# Fitting a minibinder to a yeast kinase domain

The surface this binder covers is a stretch of loops and short helices, where exposed tyrosines and prolines lie among charged side chains. It belongs to a protein kinase domain-containing protein from Saccharomycetales, and the 70-residue binder lays two helices across it.

The target: MSSRPAQLPQATAYTMDSVTDNHTGLSSPMVVKEYNEIGKGAFGTVVQAKLKFDSAPDTPDSWYGPFAIKRVPAQTEYKSRELETLRAVNHPNVIQLKYFFDKLDPRDNIVYQNLVMECLPSTLQIEIKNYRVHQLILPLSHIKVYSYQIARAMMYLHAQGICHRDIKPSNILIDPKTLVLKICDFGSAKKLEPNAPSVSYICSRFYRAPELIVGCQIYSTKIDIWGLGCVIAEMFLGRAIFQGEDPYLQLREISKLLGPPGKEFVYRSNPGYDGPTYSTKLFSSSIPTRFAKVFNNASTDAVDLLMHVLVYEPELRPTPRRIMCHQFFDDLKNREFRVRPRNRTDELSVEHLFRFSDYELQVLGSLTSHLQLY

The starting binder: DLLEELKNRIKEFKFLIREAIEVYEQIIEKIKKGKFNDELFELIRQFKEILEDIGLAYKQIIKLIKKILQ

Computed backbone of the complex, before any changes:
Amino acid sequence: MSSRPAQLPQATAYTMDSVTDNHTGLSSPMVVKEYNEIGKGAFGTVVQAKLKFDSAPDTPDSWYGPFAIKRVPAQTEYKSRELETLRAVNHPNVIQLKYFFDKLDPRDNIVYQNLVMECLPSTLQIEIKNYRVHQLILPLSHIKVYSYQIARAMMYLHAQGICHRDIKPSNILIDPKTLVLKICDFGSAKKLEPNAPSVSYICSRFYRAPELIVGCQIYSTKIDIWGLGCVIAEMFLGRAIFQGEDPYLQLREISKLLGPPGKEFVYRSNPGYDGPTYSTKLFSSSIPTRFAKVFNNASTDAVDLLMHVLVYEPELRPTPRRIMCHQFFDDLKNREFRVRPRNRTDELSVEHLFRFSDYELQVLGSLTSHLQLY
Amino acid sequence: DLLEELKNRIKEFKFLIREAIEVYEQIIEKIKKGKFNDELFELIRQFKEILEDIGLAYKQIIKLIKKILQ
């Protein structure tokens, strides 16, 4: 971190007459102070910011934040799917929308929707890289705590029919000091309707489920479970497990572990598929042996979880609540379990991972008994 | 081995072109119905990505042909 002027030299401030508080639904005038551009995509930018009520004095105590503001072009004739989703979700492992407002950018004369969201200091992508540059991987306890929270967030989202459709380490925010994890970036999220088509070119390629690669348009929330499997695998490997530079190479990488996709899988995914074929050569080793070889630094429980998640058939991939109950997570239920954050000497309890809302208890149903602290 | 790779790259190229045509037709249908929504914008983004992948497949086909002719 640089000294004095680097924290503020890019700050810009402006006043908005009407900023809506997502929690209360009430609007008020606020001052927005933007600091750093955190990201830039095809459809908008993400900046770090603080907000202050216009009526409050300009002192450090009056400013709320830091927040992340995502700007996307506003669509005046229909509600944004992203905003609609963010307003509807409230879960400890899903990024929370705090405020929103529309603002005209005088440079291009386009109205932009500004989504003011929680800001966590890092991503899972950055954390994996931090360990990798020292030729290390995340501690097993961290992998368990992070993986459980992702599955818990998916349980919440999938129970409402919401598919994220872009699960990857850069869309997973973390606080390394507390090991809190939140899924972010709902720009691709959609409530999937039964038998309604959806675009197949979704998700980042390395994390794209095989049904999407072969062009399936009637898919389920199970594409997120594939993404979860890829993220967990990456935490153990320090790199993405399937790194295809194009769709052909992506499915070829998958086939090195799982074998070629079966004809029944391809047909059920896309009856009209006429793309590349893959070798039907007999493999010299079983799928369990290949998984154990790839994940030679992982326990038997971890390998078992990954084998159940990373399968071609979407219906055979477990639901999030079943994943949370997997034996890989059993020691998290021990009240004496402790996790040490990176660069700290003290240890943290994880008992809060098992404090479920009434809604979550309803979704878990009879599986609640498998998620009891001991 | 190079010839099998070339066959698969040509199959990929053909598949991607067919997908691009299908997406184009869906885009035109949405425009004709006046449905300017998230679904249309997703289709446009998909079309752009498919075109990029078509370009990559073409480059790989040319590269393989040059290797075979050497």

Nothing here is measured in a lab: the structures are computed, and so is every outcome. Each trial makes its swaps in the parent sequence, the best design so far. Swaps are always in the binder, and residues numbered above 70 are the target's.

## Glu49Phe + Ile50Met

In the binder's second helix, Glu49 and Ile50 rest on the target's Tyr201, and Glu49 forms a salt bridge with Arg208. What do phenylalanine and methionine do here? The variant is predicted to bind more weakly. Both still touch Tyr201, but the bridge disappears, a plausible cause.

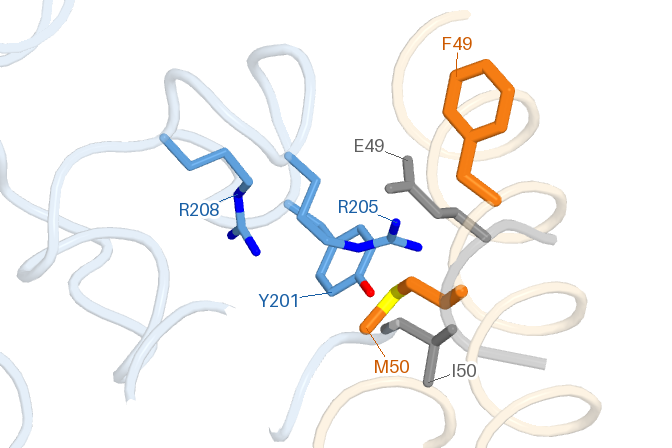
Glu49Phe + Ile50Met beside Tyr201, Arg205 and Arg208, with old side chains gray, new ones orange and target residues blue. Throughout, dashed lines are the polar contacts of just the one model drawn; a bond that most other predictions lack is treated as absent in the text.

## Asn8Asp + Leu16Met

In the first helix, Asn8 touches Tyr248 and Pro276 and hydrogen-bonds to Thr277's backbone, while Leu16 grazes Tyr201. Do these swaps matter? Predicted binding hardly changes. Asp8 loses the hydrogen bond and Met16 reaches Pro247, perhaps an even trade.

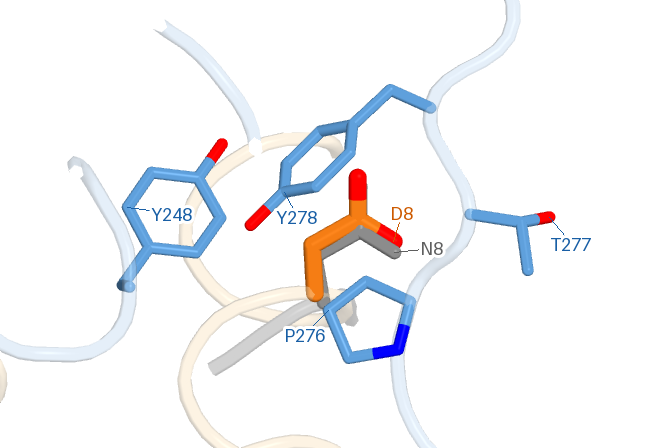
Asn8Asp near Tyr248, Pro276 and Thr277.

## Glu39Lys + Glu49Asp + Ile50Gln

Glu39 pairs with Arg81, Glu49 pairs with Arg208, and Ile50 leans on Tyr201. How does the second helix take these swaps? It is predicted to bind far more weakly. Both salt bridges vanish: lysine has the wrong charge for Arg81, and aspartate is probably too short for Arg208.

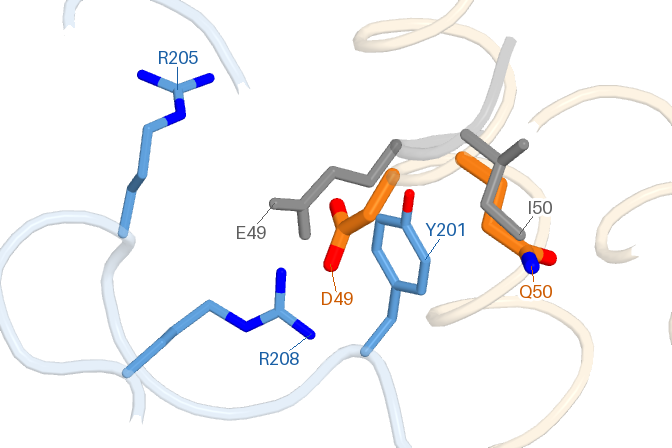
Glu49Asp + Ile50Gln beside Tyr201, Arg205 and Arg208.

## Arg9Leu + Asp53Lys

Arg9 bridges to Asp246 and lies against Tyr248. Asp53 bridges to Arg205, hydrogen-bonds to Tyr201 and touches Pro247. What follows when both charges change? The design is predicted to bind much more weakly, with no reliable placement on the target. Removing one charge pair and turning another repulsive could explain this.

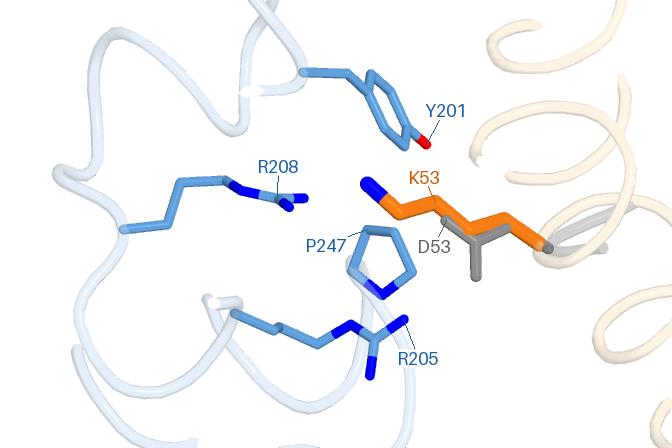
Asp53Lys, overlaid on the parent's pose, near Tyr201, Arg205 and Pro247.

## Phe41Tyr + Asp53Glu

Phe41 rests on Gln75, and Asp53 engages Tyr201, Arg205 and Pro247. What about two conservative swaps? The pair is predicted to bind far more weakly. Tyr41 still meets Gln75, and Glu53 keeps the salt bridge but loses the hydrogen bond to Tyr201. First-helix contacts also shift, so the longer acid may disturb the fit.

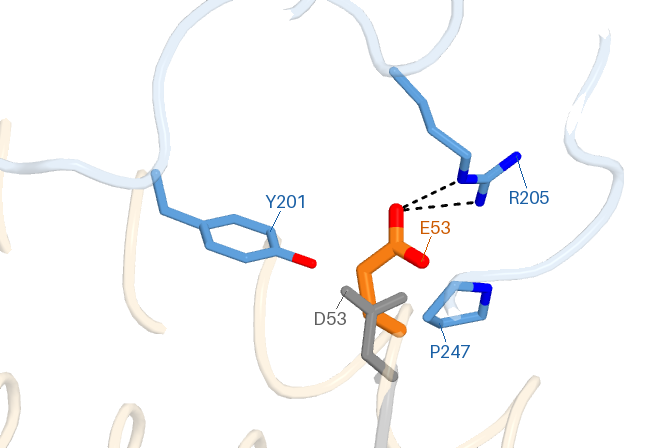
Asp53Glu among Tyr201, Arg205 and Pro247.

## Glu19His + Leu43Tyr

Glu19, in the first helix, only brushes Ser200 and Tyr201, as Leu43 in the second does Val199. How do rings fare here? This design is predicted to bind more tightly and becomes the parent sequence. His19 hydrogen-bonds to Ser200 and meets Tyr201, Tyr43 covers Val199, and Gln46 gains a hydrogen bond to Ser200's backbone. The rings seem to fill gaps along this target loop.

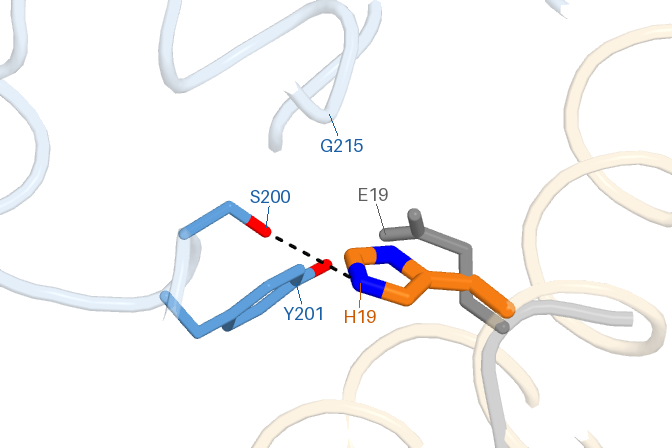
Glu19His beside Ser200 and Tyr201.

## Glu5Trp + Phe15Trp + Glu22His

Along the first helix, Glu5 touches Tyr248 and pairs with Arg252, Phe15 sits on Tyr273 and Gly275, and Glu22 skims Gln217. What does more bulk bring? The result is predicted to bind much more weakly. Trp15 additionally reaches Tyr201, Val214 and Gly215, while His22 stays marginal. Trp5 touches Arg252 without a salt bridge, so that loss or crowding may outweigh the extra contact.

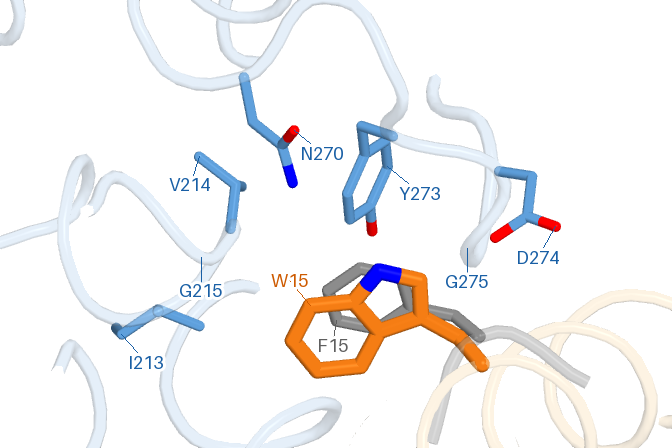
Phe15Trp near Val214, Gly215, Tyr273 and Gly275.

## Glu42Asp + Gln60Lys

In the second helix, Glu42 bridges to Arg81 and Arg165 and touches Val199, while Gln60 hardly reaches Asp246. What do a shorter acid and an added base do? Together they are predicted to bind more tightly, and both enter the parent sequence. Asp42 keeps the same partners, and Lys60 bridges to Glu245 and Asp246. That new attraction is the likelier reason, though neither swap is tested alone.

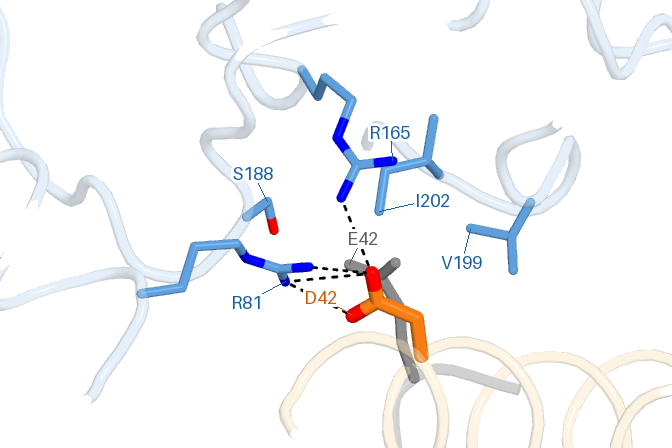
Glu42Asp beside Arg81, Arg165 and Val199.

## Asn37Leu + Lys60Tyr

Asn37, in the loop between the binder's helices, touches Tyr78, and Lys60 pairs with Glu245 and Asp246. Can greasier residues stand in? The variant is predicted to bind far more weakly and finds no dependable pose. Tyrosine cannot form lysine's salt bridges, but the loop swap may also contribute.

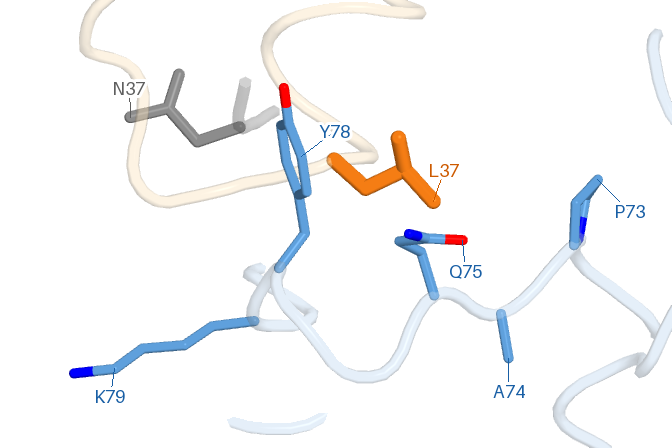
Asn37Leu near Gln75, Tyr78 and Lys79.

## Tyr43Val + Glu49Ile

Tyr43 covers Val199, and Glu49 spans Tyr201 and Arg208. How do branched side chains compare? With them, the design is predicted to bind much more weakly. Val43 scarcely reaches Val199, and Ile49 keeps Tyr201 without the salt bridge. Both losses probably count, and these residues also tend to suit helices less well.

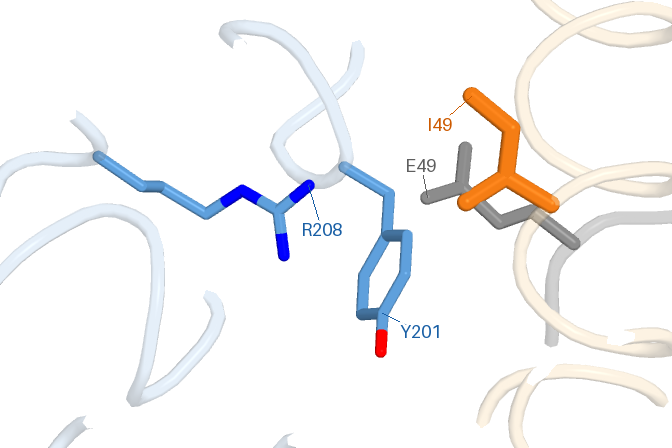
Glu49Ile beside Tyr201 and Arg208.

## Asn8Gly + Glu12Met + Leu56Lys

Asn8 and Glu12 both touch Tyr248 and Pro276 and hydrogen-bond to the target's backbone. Glu12 also lies near the like-charged Asp246, which Leu56 touches from the second helix. What is the net effect? The trio is predicted to bind more tightly and joins the parent sequence.

Met12 nestles against Pro247, Tyr248 and Pro276, and Phe15 gains Val214. Replacing a repelled acid with a flexible hydrophobic chain plausibly offsets Gly8's faint contact and Lys56's closeness to the positive Arg205.

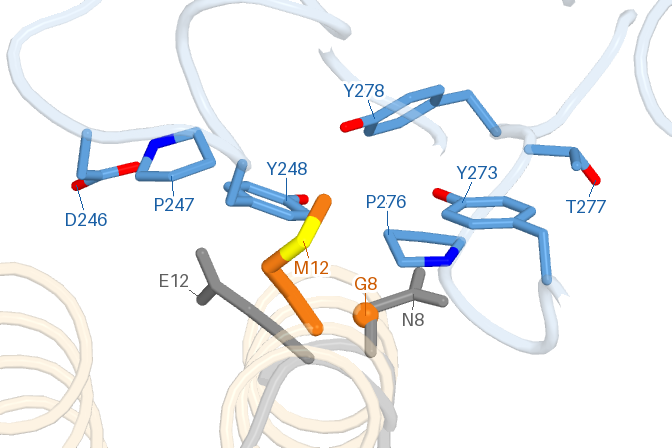
Glu12Met + Asn8Gly near Asp246, Pro247, Tyr248 and Pro276.

## Glu4Gly + Phe36Val

Glu4, at the start of the first helix, grazes Ser279, and Phe36 in the binder's loop grazes Tyr78. Does trimming them register? The variant is predicted to bind about as tightly as before. Gly4 has no lasting contact and Val36 still only brushes Tyr78, suggesting that these positions contribute little.

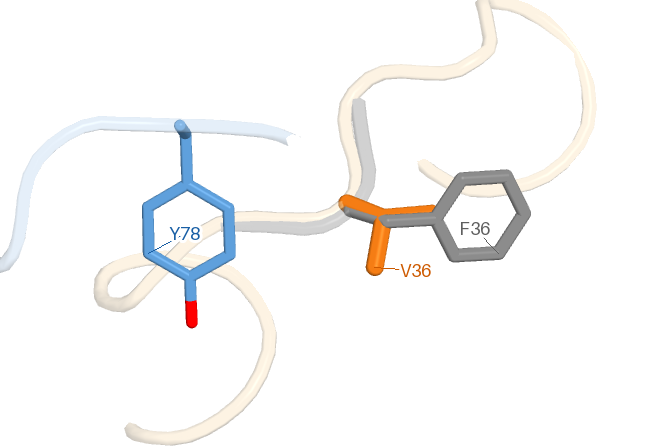
Phe36Val beside Tyr78.

## Glu4Thr + Phe15Asp + Tyr43Leu

Glu4 skims Ser279, Phe15 lies on Val214 and Tyr273, and Tyr43 lies on Val199. What happens without the two rings? The design is predicted to bind far more weakly and has no trustworthy pose. A charge on Phe15's hydrophobic patch is the main suspect, although Leu43 may share the blame.

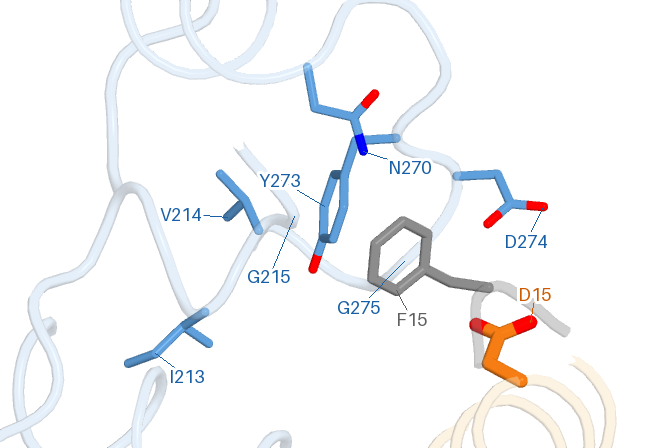
Phe15Asp near Val214, Tyr273 and Asp274.

## Glu5Asp + Arg9Lys + Asp38Gln

Glu5 and Arg9 touch Tyr248, and Arg9 bridges to Asp246. Asp38, opening the second helix, hydrogen-bonds to Arg81's backbone. Are similar residues interchangeable here? This set is predicted to bind more weakly. Asp5 gains bonds to Tyr248 and Arg252, and Lys60 regains a bridge to Asp246 that the parent sequence has lost. These apparently fail to make up for Lys9 losing its bridge and Gln38 its hydrogen bond.

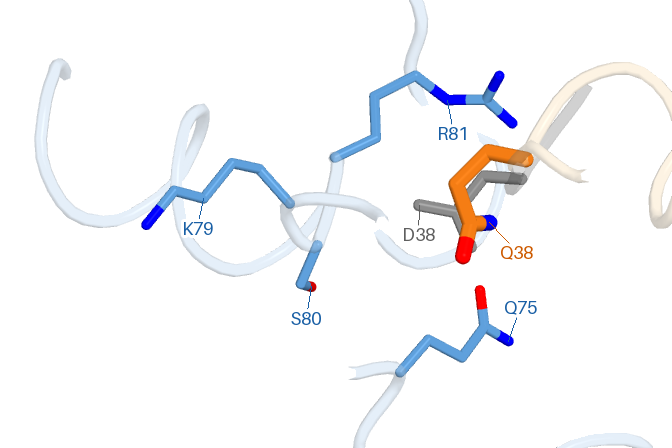
Asp38Gln near Ser80 and Arg81.

## Tyr43Leu + Gln46Met + Glu49Ile

Tyr43, Gln46 and Glu49 line the target's Val199 and Tyr201. Gln46 also hydrogen-bonds to the backbone of Ser200 and Tyr201, and Glu49 pairs with Arg208. How does a wholly hydrophobic row do? It is predicted to bind more weakly. The packing survives but the polar bonds go, which suggests that this loop needs both.

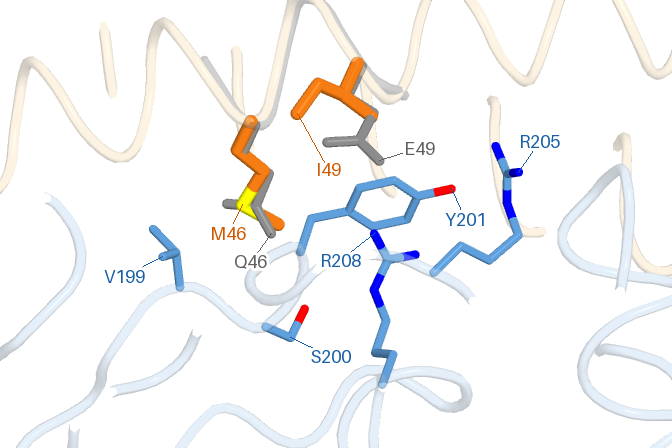
Gln46Met + Glu49Ile along Val199, Ser200, Tyr201 and Arg208.

## Arg9Pro + Ile50Leu

Arg9 engages Asp246 and Tyr248, and Ile50 rests on Tyr201. What do proline and leucine change? The variant is predicted to bind more weakly. Leu50 keeps Tyr201, while Pro9 keeps Tyr248 but loses the salt bridge. Proline may also distort the first helix, where Glu5 slips off Tyr248.

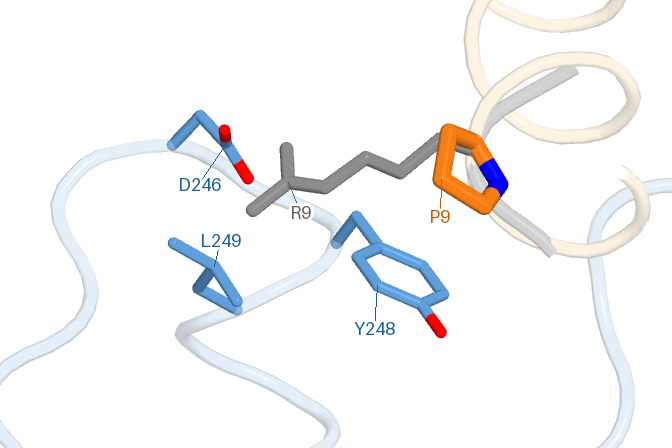
Arg9Pro near Asp246 and Tyr248.

## What this target wants from a binder

The best design carries Asn8Gly + Glu12Met + Glu19His + Glu42Asp + Leu43Tyr + Leu56Lys + Gln60Lys. It is predicted to bind far more tightly than the starting binder, with a confidently modelled interface.

Its sequence: DLLEELKGRIKMFKFLIRHAIEVYEQIIEKIKKGKFNDELFDYIRQFKEILEDIGKAYKKIIKLIKKILQ

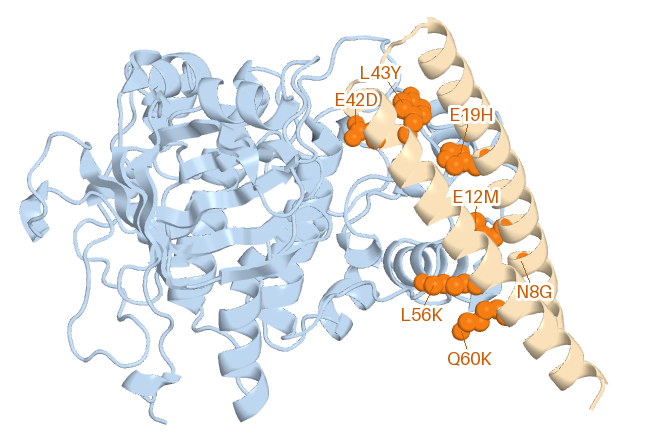
The final complex, with the target pale blue, the binder pale orange and side chains that differ from the start as orange spheres.

Because the swaps come in groups, each position's role is an inference. On the first helix, the predictions favor Arg9 facing the target's Asp246, hydrophobic Met12 against Pro247, Tyr248 and Pro276, Phe15 on Val214 and Tyr273, and His19 at Tyr201.

On the second, they favor acids facing the target's arginines: Glu39 and Asp42 near Arg81, Glu49 at Arg208 and Asp53 at Arg205. Tyr43 and Ile50 supply packing on Val199 and Tyr201, and Gln46 bonds to that loop's backbone. Lys60 is worth keeping, though its salt bridges are absent from the final model. Binder positions 4 and 36 look tolerant.

The predictions argue against reversing or removing those paired charges, putting proline at position 9, or placing either a charge or extra bulk at position 15. They also call for care with conservative swaps, since an acid of a different length can miss its partner.